The target is a DUF5069 domain-containing protein from Planctomycetota.

Target sequence: MPRRQLRERFEALARTWRNECRFSSSMTEIAMHPAYQQIIGMGRDAVEFLLQELDRQPDHWFWALCAITGEDPVPPEDKGDLAAMAKVWLHWGKEHHYV

Starting antibody Fv, numbered sequentially along each chain: VH: EVQLVESGGGLVQPGGSLRLSCAASGFTISDSIIHWVRQSPGKGLEWVARINIGNDVKRYADSVKGRFTISADTSKNTAYLQMNSLRAEDTAIYYCSRNDFSLGDALAYWGQGTLVTVSS VL: DIQMTQSPILLSASVGDRVTITCRASQDVSSFLAWYQQRTNGSPRLLIYSASNLASGVPSRFSGSRSGTDFTLTISSLQPEDEADYYCQQSGSLPWTFGAGTKVEIK

A model of the two together, with the target as the first chain:
Amino acid sequence: MPRRQLRERFEALARTWRNECRFSSSMTEIAMHPAYQQIIGMGRDAVEFLLQELDRQPDHWFWALCAITGEDPVPPEDKGDLAAMAKVWLHWGKEHHYV
Amino acid sequence: EVQLVESGGGLVQPGGSLRLSCAASGFTISDSIIHWVRQSPGKGLEWVARINIGNDVKRYADSVKGRFTISADTSKNTAYLQMNSLRAEDTAIYYCSRNDFSLGDALAYWGQGTLVTVSS
Amino acid sequence: DIQMTQSPILLSASVGDRVTITCRASQDVSSFLAWYQQRTNGSPRLLIYSASNLASGVPSRFSGSRSGTDFTLTISSLQPEDEADYYCQQSGSLPWTFGAGTKVEIK
């Protein structure tokens, strides 16, 4: 699939997730949403898009990044902190040449 | 419906202790982040502490570190703030609030508050 | 710690007026800024999250905007029920910090 079509699919899924997952205090509920799961199902094709979206409009994409990459670079003290976790993953993305 | 109800405030002398409770209903706190925020005429709104209940990681404002302990009991769906070595400047209305991950970590739900007065 | 400088401290306006409250962060907080309304004897109520997004149940006359480290809350047509204190709050870095507040009065 061309990268443009992959990006368009990611953006549509991200919009659906944002519209349908308002008002949640549960990361499990957020991550189990069908659109979120379909982003995970894009695999490593989504990593660059997730990191770009973290930079553009931060949101809790961290479960997807962990599930796709198999890594968890966020220290325990920062877990659940949107701003702190976004910084960690964007740094990870630079080290791994995604951004 | 999501509700948070604070209790345990009262009048205490300097050096005393109080334990505040934050009873949650309409959601399960077991993988939530709960905050305490206080409000006083002198300092306005001030973030005090948070607990990530899912991993039991706690963070505190410097002004309360070493004196206050945040905790939770998931079987009672309740968070707590143990306040020791209280000072006059701790006098405030104490609110608990829930982190809303889908709202950029904004605090959409607040309790009614509980008043703590520290006075000789 | 990030200082949130809010202005004006007191705003007196008539019903129907457009009012603007500003909040300046001492450091970059990205879009991690929220606006709260607090009526007399009430708890804070979330109005705006992530600088510009309207919270559920908040009238569309409220809006938020960001320019760098400057943030604005606008009420397009002031209503009697909007008489309250308004606070900005950053969540870009711990400790989370609030502005000192703006009291909005109906004259």

All structures and binding outcomes here are computed predictions, not measurements.

What happens with heavy F101L + light F32Y + light G92T? Heavy Phe101 lies against target Ser25, Ser26, Met27, Ile30, His60 and Gly80. Light Phe32 meets target Pro58, Leu82 and Ala83, while light Gly92 grazes Ala83 and Lys87.

Computed binding goes down sharply, and the starting design remains the parent sequence. No reliable pose emerges. Shrinking the well-surrounded Phe101 may be responsible, but the changes cannot be separated.

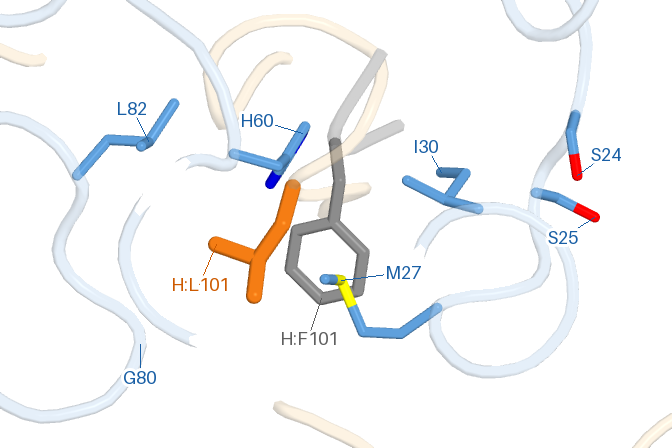
Heavy F101L near target Ser24, Met27, Ile30 and His60, with the old side chain gray, the new one orange and target residues blue. Throughout, dashed lines are the polar contacts of just the one model drawn; only those that persist from model to model count as bonds in the text.

How does heavy I33F + heavy G104K + light G92W fare? Heavy Ile33 rests on target Gly80, heavy Gly104 just reaches target Leu82, and light Gly92 grazes target Ala83 and Lys87.

Computed binding goes up sharply, and this variant becomes the parent sequence. Heavy Phe33 covers target Gly80 and Asp81. Heavy Lys104 forms a salt bridge with target Asp59 and lies along His60 and Leu82, while light Trp92 presses on target Ala83 and Lys87. The pose shifts: light Ser30 and Ser31 gain hydrogen bonds to the target backbone, and heavy Asp31 loses target Ser26. Filling space and pairing charges probably both contribute, though no single change can take the credit.

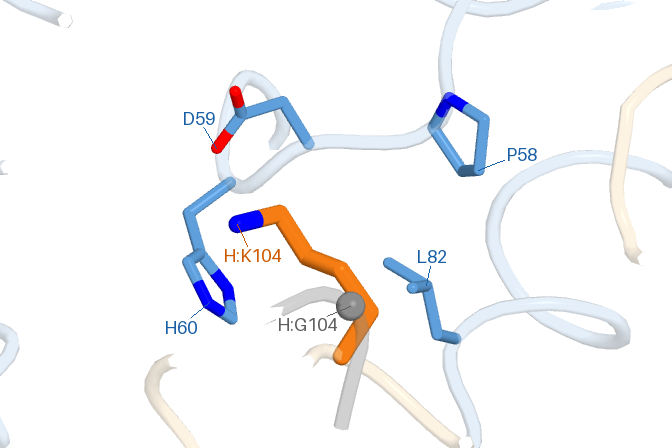
Heavy G104K with target Pro58, Asp59, His60 and Leu82.

Light Asn53 hydrogen-bonds to target Gln57. What does light N53F do?

The change is predicted to be helpful and joins the parent sequence. The ring lies against Gln57, and its broader surface may outweigh a hydrogen bond that water could also supply.

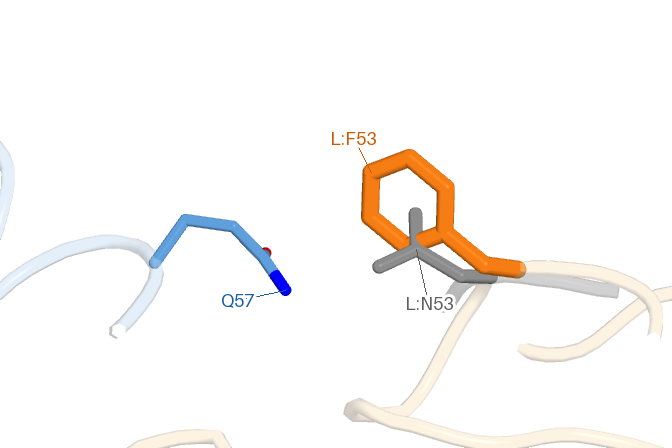
Light N53F beside target Gln57.

What follows from heavy F33D + heavy F101L + light S31R? Heavy Phe33 covers target Gly80 and Asp81, heavy Phe101 contacts target Ser25, Met27, Ile30 and His60, and light Ser31 hydrogen-bonds to the backbone of target Arg56.

The combination is predicted to be very harmful, so the parent sequence stays. Without a dependable pose, any cause is a guess: heavy Asp33 might repel target Asp81, light Arg31 might repel target Arg56, and leucine might again replace the ring poorly.

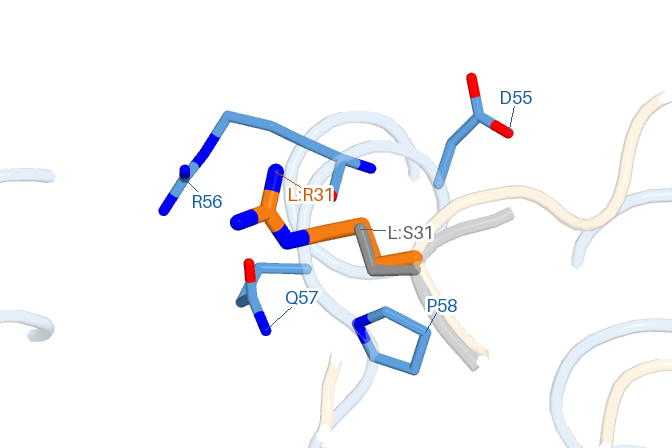
Light S31R, laid onto the earlier design's pose, with target Asp55, Arg56, Gln57 and Pro58.

Light Phe32 touches target Pro58, Leu82 and Ala83. How does light F32M compare?

Computed binding goes up, and the change is carried forward. Methionine keeps Pro58 and Leu82 but gives up Ala83. Light Ser30 and Ser31 now settle against target Pro58 and Gln57, and light Tyr49 hydrogen-bonds to target Arg22. A flexible hydrophobic side chain may let its neighbours fit more closely.

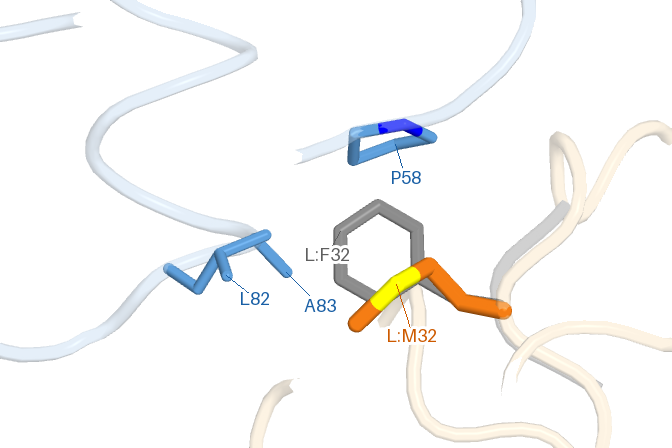
Light F32M with target Pro58, Leu82 and Ala83.

What is the effect of heavy R59P + K104F + D105E? Heavy Arg59 skims target Glu77 and Asp78, heavy Lys104 pairs with target Asp59, and heavy Asp105 hydrogen-bonds to the backbone of target Leu82, near the like charge of Asp81.

Computed binding goes down steeply, and the variant is dropped. It has no convincing placement on the target. Removing the salt bridge, lengthening the acid or straining the backbone with proline could each contribute.

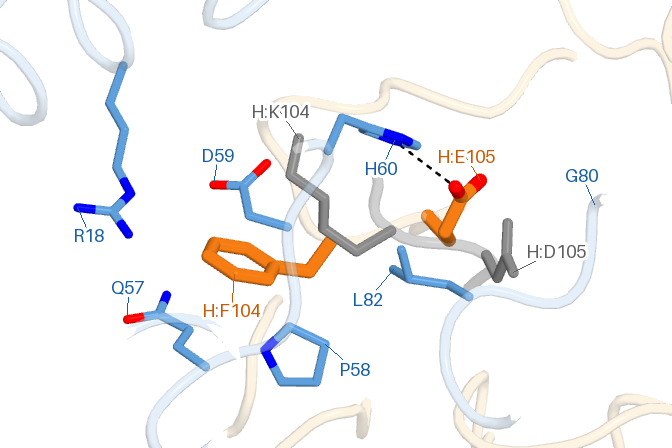
Heavy K104F + D105E near target Asp59, His60, Gly80 and Leu82.

Where does light M32F + F53N + S93D lead? In the parent sequence, light Met32 touches target Pro58 and Leu82, light Phe53 now rests on target Arg18, and light Ser93 hydrogen-bonds to target Lys87.

This variant is predicted to be harmful and is set aside. Light Asp93 gains a salt bridge with Lys87 and light Phe32 regains target Ala83, but light Asn53 only brushes target Gln57, and heavy Asp105 loses its bond to Leu82. Undoing two favorable changes likely explains the decline, leaving the value of S93D alone unknown.

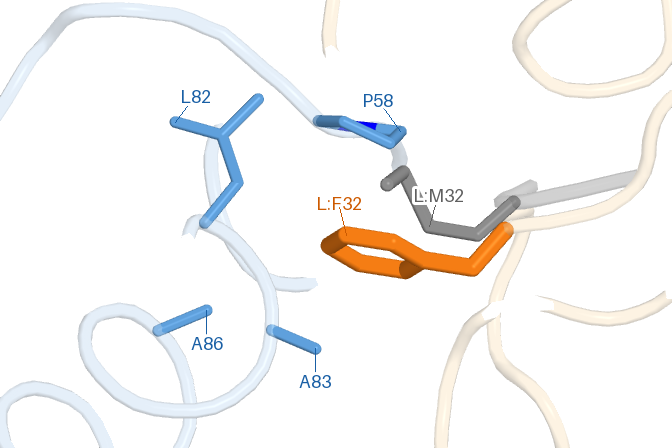
Light M32F with target Pro58, Leu82, Ala83 and Ala86.

Heavy Asn55 hydrogen-bonds to the backbone of target Pro76. What comes of heavy N55L?

The change is predicted to be harmless, but it is not adopted. Leucine cannot make that bond and only grazes target Pro76 and Lys79, suggesting that the bond adds little.

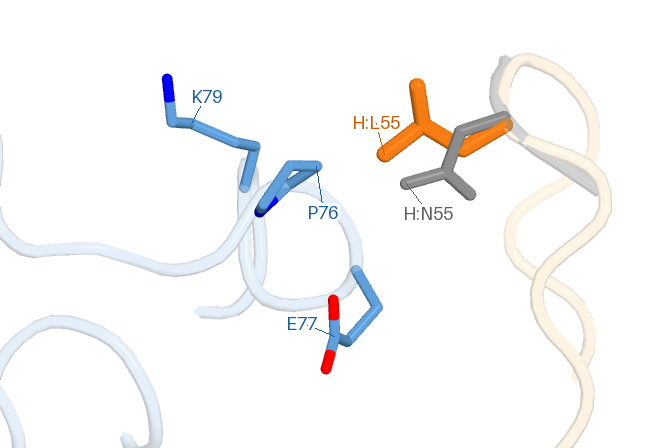
Heavy N55L with target Pro76, Glu77 and Lys79.

How does heavy F33Y + heavy D100M + light S93T turn out? Heavy Phe33 covers target Gly80 and Asp81, heavy Asp100 just reaches target Ser25, and light Ser93 bonds to target Lys87.

Computed binding goes down, leaving the parent sequence in place. Heavy Tyr33 adds hydrogen bonds to the backbone of Gly80 and Asp81, and light Thr93 keeps the Lys87 bond. Heavy Met100 finds no lasting partner, however, and light Tyr49 loses its bond to target Arg22. These mixed contacts do not single out a cause.

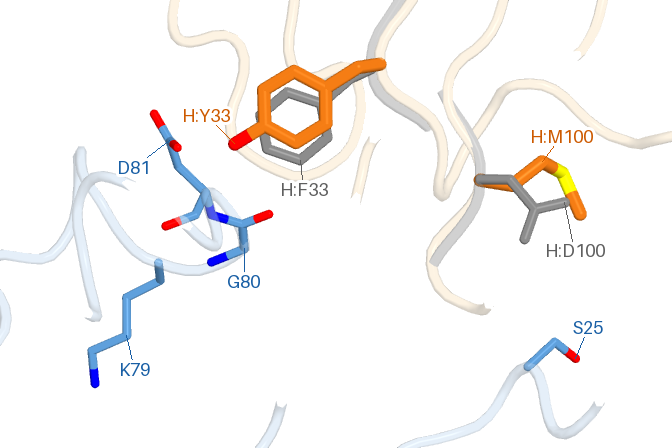
Heavy F33Y + D100M with target Ser25, Lys79, Gly80 and Asp81.

Heavy Phe101 sits among target Ser25, Met27, Ile30 and His60, and its backbone bonds to His60. What does heavy F101G do?

It is predicted to be harmful, and phenylalanine stays. Glycine preserves the backbone bond but loses all the ring's packing. Heavy Ser102 picks up Ser25, which apparently cannot make up for leaving the hydrophobic Met27 and Ile30.

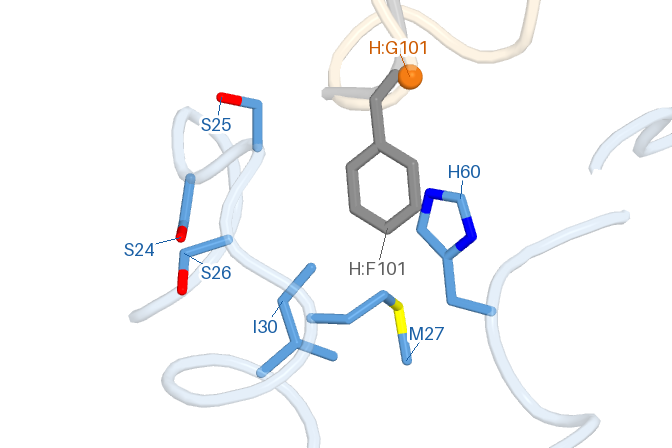
Heavy F101G near target Ser25, Met27, Ile30 and His60.

Heavy Lys104 lies against target Asp59 and Leu82, forming a salt bridge with the former. What happens with heavy K104E?

Computed binding goes down, so lysine is retained. Glutamate touches the same residues but puts a negative charge beside Asp59, and the backbone of light Leu54 loses its bond to target Arg22. Since the packing survives, the charge reversal is the likely cause.

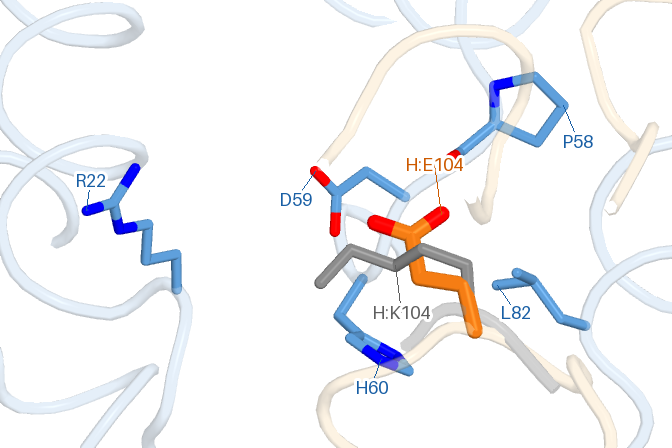
Heavy K104E near target Arg22, Asp59, His60 and Leu82.

Light Ser52 brushes target Gln57. How does light S52G fare?

Computed binding holds about level, and the parent sequence is unchanged. Glycine makes no consistent contact, and there was probably little to lose.

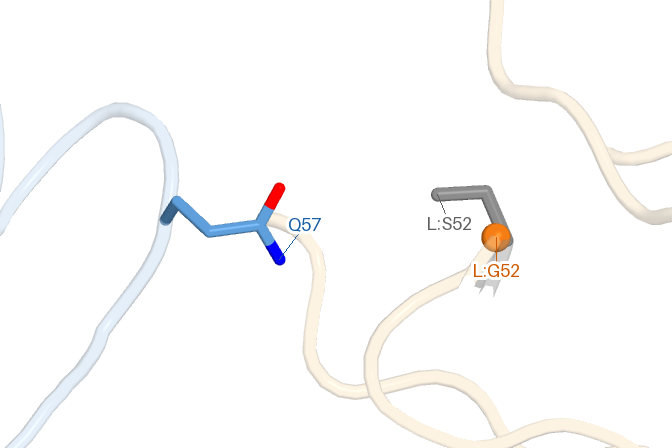
Light S52G beside target Gln57.

Heavy Arg59 skims target Glu77 and Asp78. What is the result of heavy R59K?

The swap is predicted to be harmless and is not carried forward. Lysine keeps the charge without steadily touching the target, so this position seems peripheral despite the nearby acids.

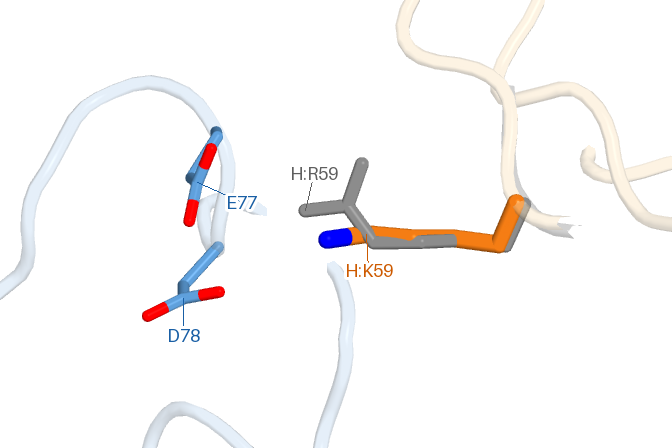
Heavy R59K with target Glu77 and Asp78.

What about heavy N52Y + light Y49V + light S50R? Heavy Asn52 hydrogen-bonds to the backbone of target Lys79, light framework residue Tyr49 bonds to target Arg22, and the backbone of light Ser50 bonds to target Gln57.

Together they are predicted to be very harmful, and none is kept. No trustworthy pose is available to show why. Lost hydrogen bonds and crowding by the larger tyrosine or arginine are both plausible.

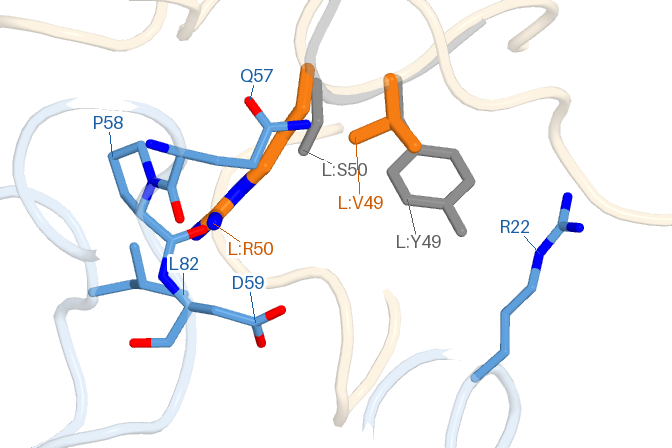
Light Y49V + S50R, laid onto the earlier design's pose, near target Arg22, Gln57, Pro58 and Asp59.

The backbone of light Leu54 hydrogen-bonds to target Arg22. What does light L54Y bring?

Computed binding stays about the same, and the parent sequence stands. Tyrosine keeps the bond, presumably because a backbone contact depends little on this side chain.

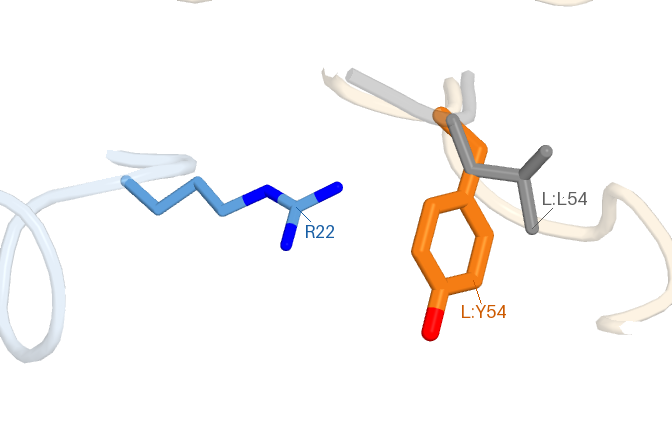
Light L54Y beside target Arg22.

The best design overall carries heavy I33F + G104K and light F32M + N53F + G92W. Its interface is predicted with confidence, and its computed binding is far above that of the start.

Final sequence: VH: EVQLVESGGGLVQPGGSLRLSCAASGFTISDSFIHWVRQSPGKGLEWVARINIGNDVKRYADSVKGRFTISADTSKNTAYLQMNSLRAEDTAIYYCSRNDFSLKDALAYWGQGTLVTVSS VL: DIQMTQSPILLSASVGDRVTITCRASQDVSSMLAWYQQRTNGSPRLLIYSASFLASGVPSRFSGSRSGTDFTLTISSLQPEDEADYYCQQSWSLPWTFGAGTKVEIK

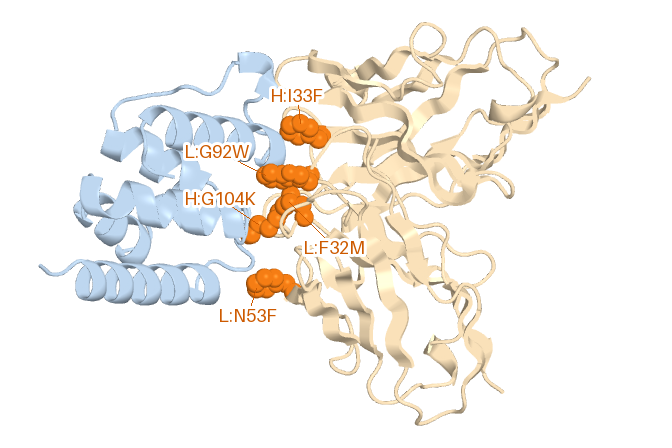
The final complex, with the target pale blue, the binder pale orange and side chains that differ from the start as orange spheres.

On the heavy chain, the predictions favor a large hydrophobic side chain at 101, here phenylalanine against target Met27, Ile30 and His60, and a positive one at 104, facing target Asp59. On the light chain, they favor flexible methionine at 32, against target Pro58 and Leu82, and phenylalanine at 53, near target Arg18. Single changes support each of these.

Aromatic rings at heavy 33, over target Gly80 and Asp81, and light 92, over target Pro58, Ala83, Ala86 and Lys87, are favored only as part of a group. Polar contacts from heavy Arg50, Asn52 and Asp105 and light Ser30, Ser31, Tyr49 and Ser93 round out the modelled interface, though none is tested alone. Heavy 55 and 59 and light 52 and 54 each tolerate a single change without gain.

The predictions argue against stripping the side chain from heavy 101, placing an acid at heavy 104, or assuming that a variant with an extra hydrogen bond or salt bridge must be better overall.